# Binder variants against a DUF4258 domain-containing protein

The target is a DUF4258 domain-containing protein from a Deltaproteobacteria bacterium.

Target sequence: MPNEKTPAKMMLGFVVRQCAVALGHRPSPAELAEWANNQREGRRRYCLFGRAITVDEARVILRHPGRPVTVRSAGPYPLYSLA

Starting binder sequence: GLNKLLGFSLEDWLEDAEQFIDHYKWSKDPEERRAAISVIKDPEFFEAFYEVAKEMGATEVIEALKEIRGVPENQ

All structures and binding effects described here are computed predictions, not measurements.

## Variant 1: Asn16 and Leu45

With asparagine in place of Asp16 and leucine in place of Phe45, the design is expected to be a much weaker binder. In the parent sequence, Asp16 forms a salt bridge with target Arg17, while Phe45 rests against target Phe14, Gln18 and Val21. The variant has no reliable placement, possibly through lost charge, reduced hydrophobic bulk or both.

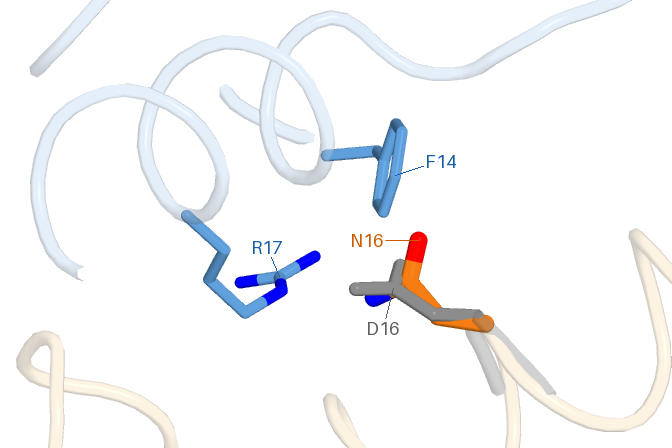
Asparagine (orange) in place of Asp16 (gray), with target Phe14 and Arg17 (blue). Throughout, dashed lines are the polar contacts of just the one model drawn; the discussion ignores those that don't recur across predictions.

## Variant 2: Gly6 and Leu16

Glycine in place of Leu6 and leucine in place of Asp16 make the modelled interaction much weaker. Leu6, in a binder loop, covers target Ala20, Val21 and Gly24. Glycine offers no side chain there and leucine cannot form a salt bridge, which may explain why no clear binding mode emerges.

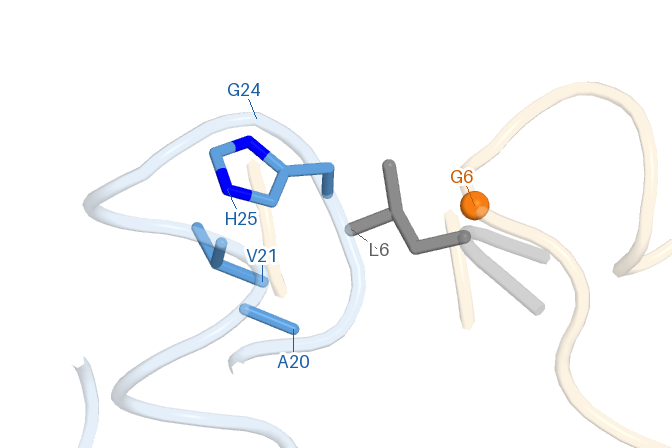
Glycine in place of Leu6, with target Ala20, Val21 and Gly24.

## Variant 3: Glu12 and Phe16

Glutamate in place of Asp12 and phenylalanine in place of Asp16 are expected to give a much weaker binder. Both sit in the binder's first helix, where Asp12 only grazes target Arg17. The new geometry is uncertain, but the longer acid apparently cannot compensate for losing Asp16.

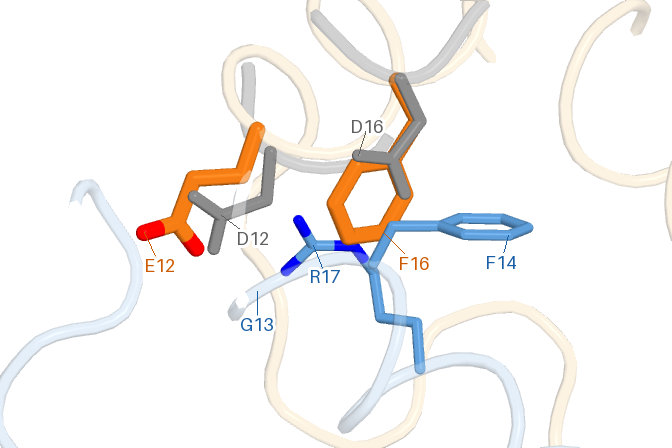
Binder replacements Glu12 and Phe16, with target Phe14 and Arg17.

## Variant 4: Glu7 and Tyr32

With glutamate in place of Gly7 and tyrosine in place of Glu32, the modelled interaction gets much weaker. Originally, Gly7 brushes target Arg26 and Glu32, in the second helix, meets target Ala8. Restricted loop flexibility or crowding by tyrosine could be responsible, but no dependable pose shows which.

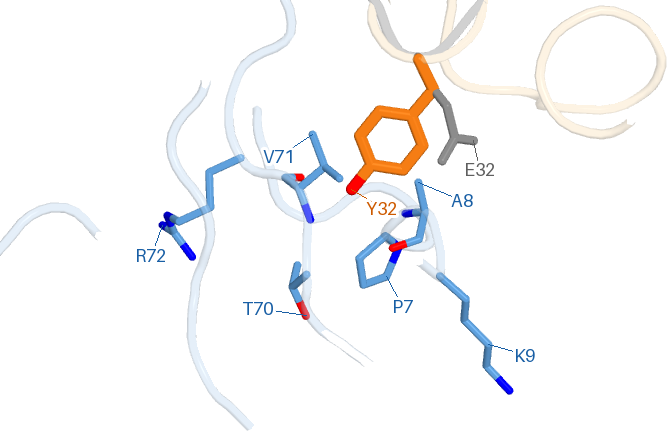
Tyrosine in place of Glu32, with target Ala8, Lys9 and Arg72.

## Variant 5: Arg15, Gly16 and Val20

Arginine in place of Glu15, glycine in place of Asp16 and valine in place of Phe20 weaken the modelled interaction, leaving its geometry unresolved. Glu15 has no lasting contact, whereas Phe20 lies against target Met10 and Phe14. Losing that ring and the Asp16 charge probably hurts, and glycine may loosen the helix.

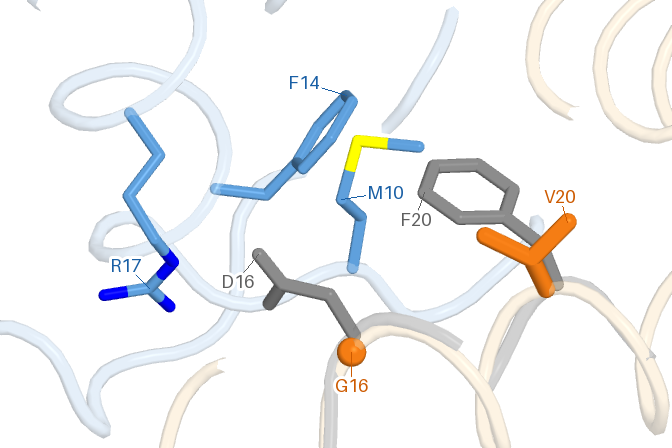
Binder replacements Gly16 and Val20, with target Met10, Phe14 and Arg17.

## Variant 6: Lys22 and Lys44

With lysine in place of both Asp22 and Glu44, the variant is expected to be a stronger binder and becomes the parent sequence. Lys22 reaches target Ala8, where aspartate had no steady partner, and Lys44 keeps the contact with target Val21. The binder shifts, pairing Asp12 with target Arg17 in a salt bridge and bringing His23 against target Ala8. These additions plausibly help, though neither lysine can be credited alone.

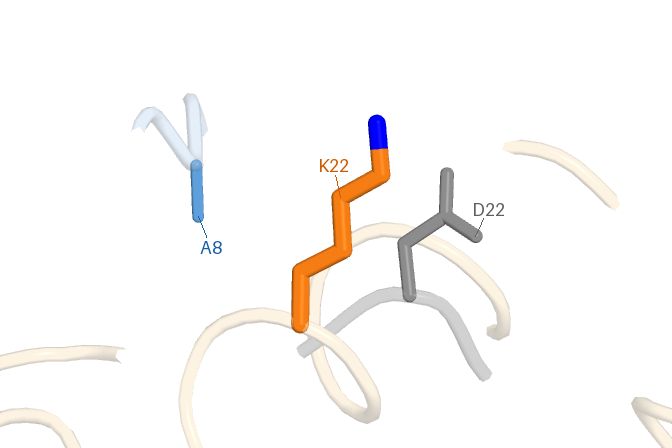
Lysine in place of Asp22, with target Ala8.

## Variant 7: Leu8 and Leu16

Leucine in place of both Phe8 and Asp16 makes the modelled interaction much weaker. The ring of Phe8 nestles among target Val16, Arg17, Ala20 and Arg26. No reliable pose remains, perhaps because leucine fills less of this site while the Asp16 salt bridge also disappears.

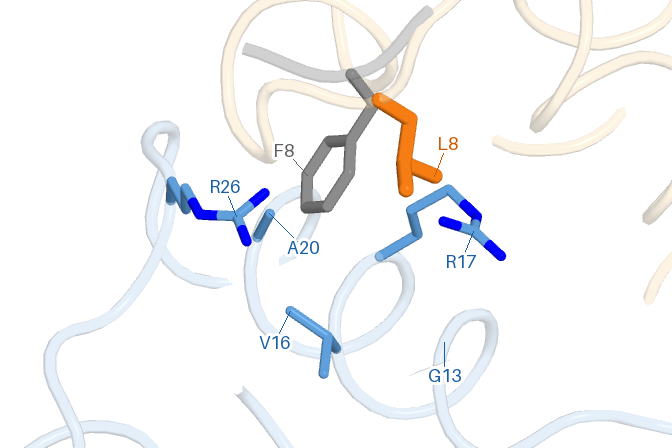
Leucine in place of Phe8, with target Val16, Arg17, Ala20 and Arg26.

## Variant 8: Lys15, Asn19 and Leu31

Lysine in place of Glu15, asparagine in place of Gln19 and leucine in place of Glu31 strengthen the modelled interaction, and all three enter the parent sequence. Previously unengaged, position 15 now meets target Met11, a plausible partner for lysine's long hydrocarbon stem. Asn19 touches target Ala8 and Met10 but loses glutamine's hydrogen bond to the target Lys9 backbone. Leu31 stays against target Ser73 but gives up a salt bridge to target Arg72. New hydrogen bonds from binder Gly7 to target Arg26 and binder His23 to target Ala8 may help offset these losses.

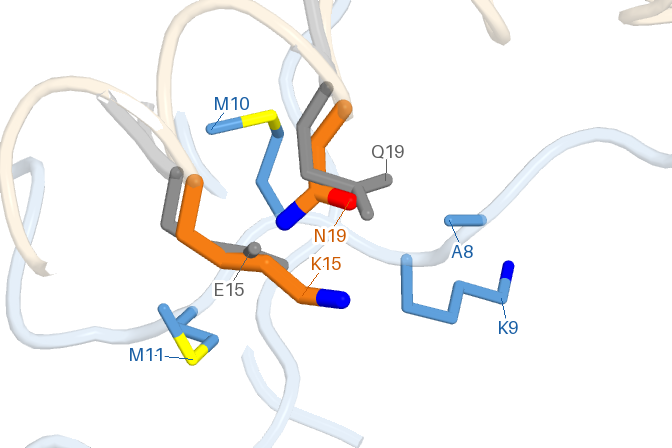
Binder replacements Lys15 and Asn19, with target Ala8 through Met11.

## Variant 9: Ile44 and His49

The design with isoleucine in place of Lys44 and histidine in place of Phe49 is expected to be a much weaker binder. In the third helix, Ile44 still meets target Val21, while position 49 trades a glancing contact with target Phe14 for one with Gln18. The cost probably comes from a shift of the binder, which breaks its contacts from Gly7 to target Arg26 and Phe8 to target Ala20, along with the Asp12 salt bridge.

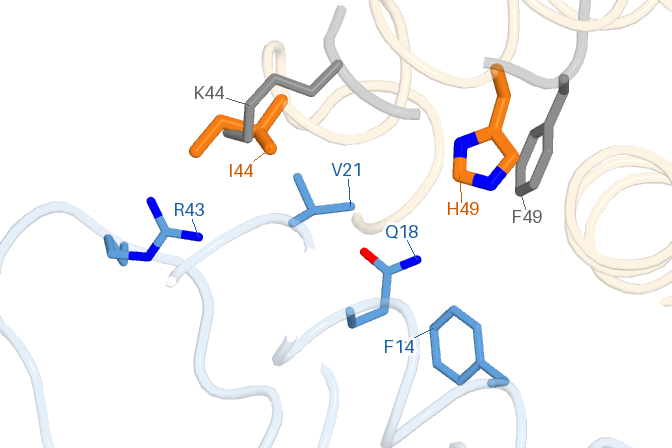
Binder replacements Ile44 and His49, with target Phe14, Gln18 and Val21.

## Variant 10: Glu26 and Asn29

With glutamate in place of Trp26 and asparagine in place of Asp29, the modelled interaction gets weaker. The broad Trp26 ring lies along target loop residues Lys5, Thr6 and Pro7, whereas glutamate finds no stable partner. The binder's Gly7 hydrogen bond also goes. Position 29 holds no contact before or after, so the missing ring is the likelier cause.

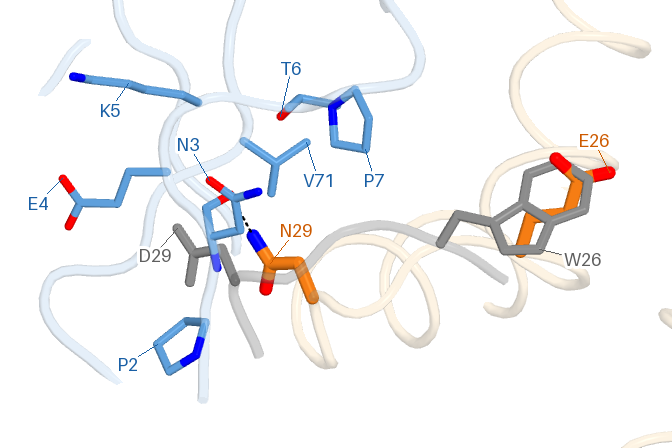
Binder replacements Glu26 and Asn29, with target Lys5, Thr6 and Pro7.

## Variant 11: His6 and Trp8

Histidine in place of Leu6 and tryptophan in place of Phe8 are expected to yield a much weaker binder. Both original residues cover the hydrophobic patch around target Ala20. Added polarity and bulk may fit it poorly, although the variant cannot be placed with confidence.

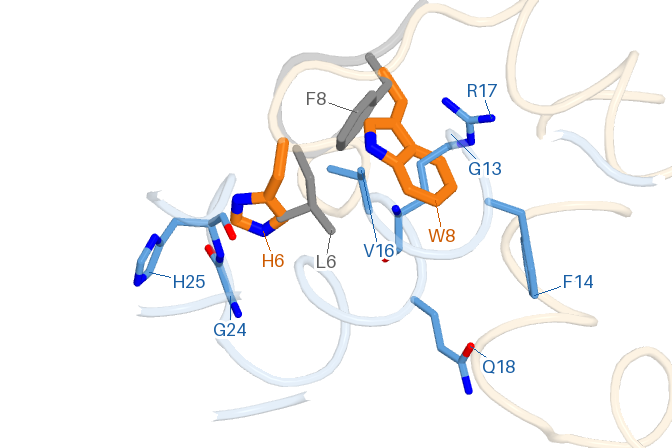
Binder replacements His6 and Trp8, with target Val16, Arg17 and Gly24.

## Variant 12: Arg8 and Glu35

Given arginine in place of Phe8 and glutamate in place of Ala35, the modelled interaction gets much weaker, with no settled pose. Arg8 would bring positive charge near target Arg17 and Arg26. Glu35 might crowd hydrophobic target Val71, which alanine only skims.

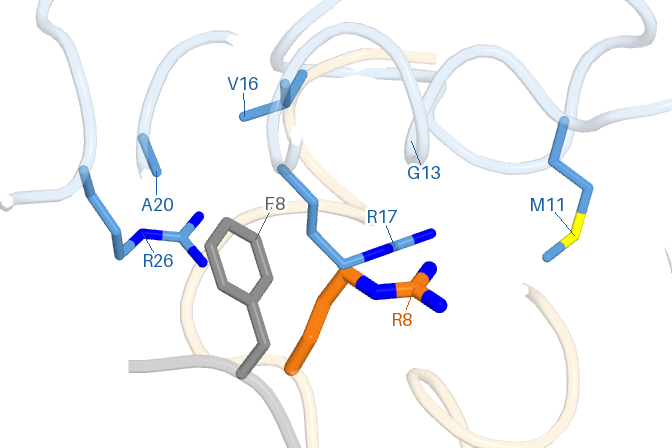
Arginine in place of Phe8, with target Arg17, Ala20 and Arg26.

## Variant 13: Phe16 and Asp19

Phenylalanine in place of Asp16 and aspartate in place of Asn19 make the modelled interaction much weaker. The binder shifts, setting Phe16 against target Phe14 and Arg17 and moving position 19 from target Ala8 and Met10 to Met11. Target Arg17 loses its salt bridges to both binder aspartates, and new contacts elsewhere seem unable to compensate.

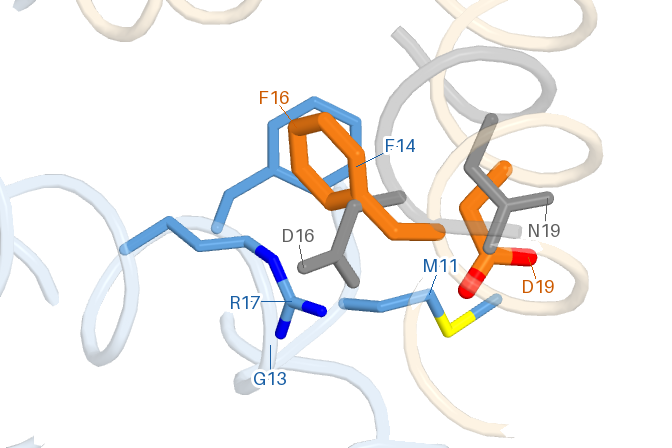
Binder replacements Phe16 and Asp19, with target Met11, Phe14 and Arg17.

## Variant 14: Phe6, Leu16 and Val21

With phenylalanine in place of Leu6, leucine in place of Asp16 and valine in place of Ile21, a much weaker binder is expected. Ile21 scarcely reaches target Met1, and the new contacts are uncertain. Losing the Asp16 charge is again a likely cause, though Phe6 could also crowd target Ala20 and Val21.

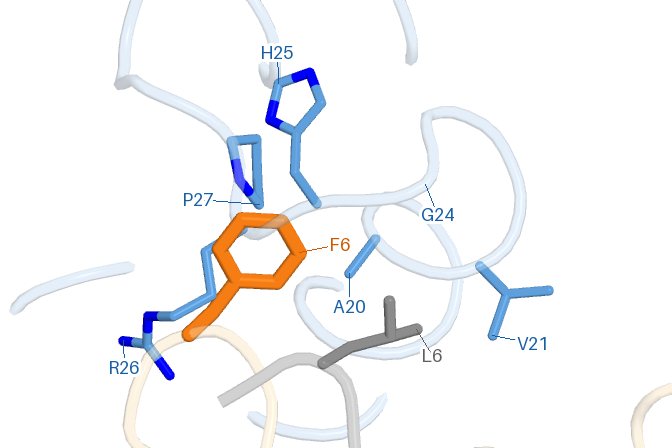
Phenylalanine in place of Leu6, with target Ala20, Val21 and Gly24.

## Variant 15: Glu26, Asn29 and Glu31

Glutamate in place of Trp26, asparagine in place of Asp29 and glutamate in place of Leu31 leave the modelled interaction much weaker. Glu26 trades the ring's contacts for a hydrogen bond to the target Ala8 backbone, Asn29 stays unengaged, and Glu31 only grazes target Arg72 and Ser73. The binder's Asp12 also parts from target Arg17, and its Asn19 from target Met10, probably outweighing gains elsewhere.

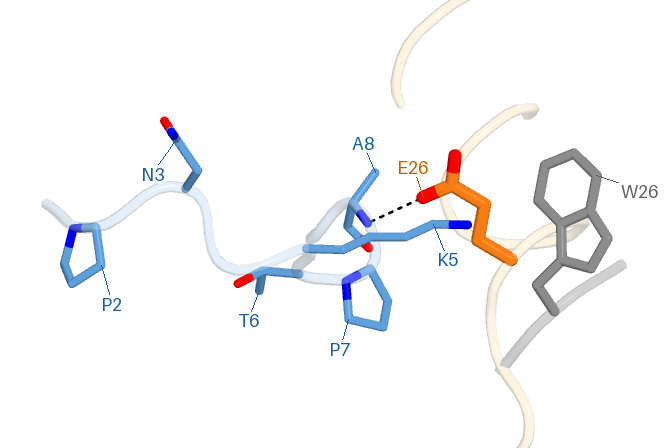
Glutamate in place of Trp26, with target Lys5 through Ala8.

## Variant 16: Gln19 and Glu31

With glutamine in place of Asn19 and glutamate in place of Leu31, the design is expected to be a stronger binder, and both restored starting residues are kept. The longer Gln19 regains its hydrogen bond to the target Lys9 backbone. Where leucine met only target Ser73, Glu31 lies along target Arg72 through Ala74, with a salt bridge to Arg72 and a backbone hydrogen bond to Ser73. Binder Phe20 also reaches target Val71, although the Gly7 hydrogen bond is lost. Since Glu31 hardly engages in variant 15, its value appears to depend on the surrounding residues.

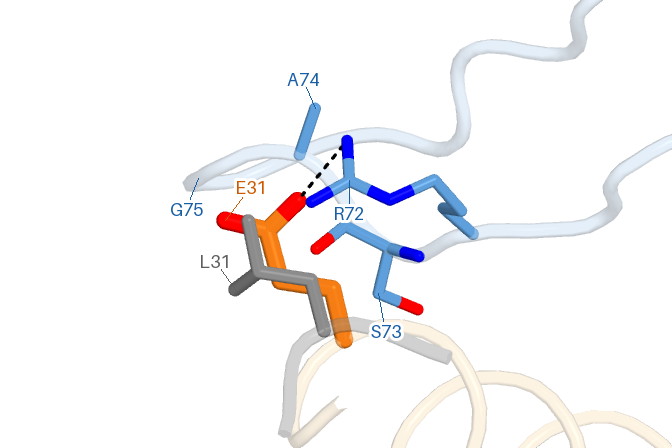
Glutamate in place of Leu31, with target Arg72, Ser73 and Ala74.

## The final design and what the target favors

Variant 16 is the best overall and is expected to be a much stronger binder than the start, differing only by lysine in place of Glu15, Asp22 and Glu44. Lys15 alone separates it from variant 6, suggesting that this replacement helps in its own right.

Final binder sequence: GLNKLLGFSLEDWLKDAEQFIKHYKWSKDPEERRAAISVIKDPKFFEAFYEVAKEMGATEVIEALKEIRGVPENQ

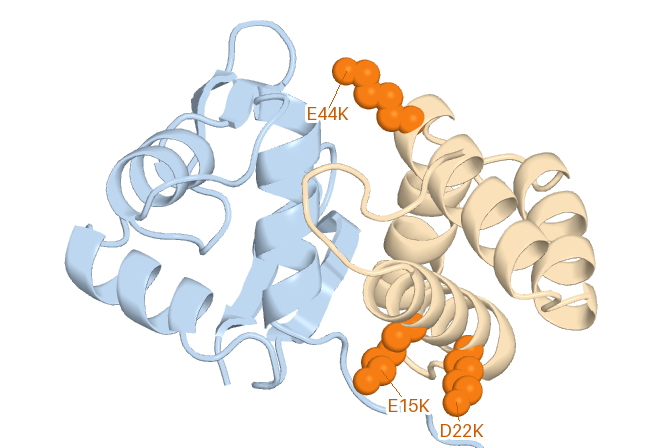
The final complex, with the target pale blue, the binder pale orange and side chains that differ from the start as orange spheres.

The predictions favor hydrophobic cover for the target helix from Phe14 to Val21, supplied by binder Leu6, Phe8, Trp13, Phe20, Val39 and Phe45. They also favor acids facing the target's arginines: Asp12 and Asp16 for Arg17, and Glu31 for Arg72. The target's N-terminal loop appears to suit a broad ring at binder position 26, hydrogen bonds to its backbone from binder Gln19 and His23, and lysine at binder position 15. Lysines at binder positions 22 and 44 are favored as a pair.

The changes to avoid are removing the binder's Asp16 charge, resizing or adding polarity to Leu6 and Phe8, and replacing Trp26 with an acid. Each appears only alongside other replacements, so these cautions are inferences, best supported for Asp16, whose loss always accompanies weaker predicted binding.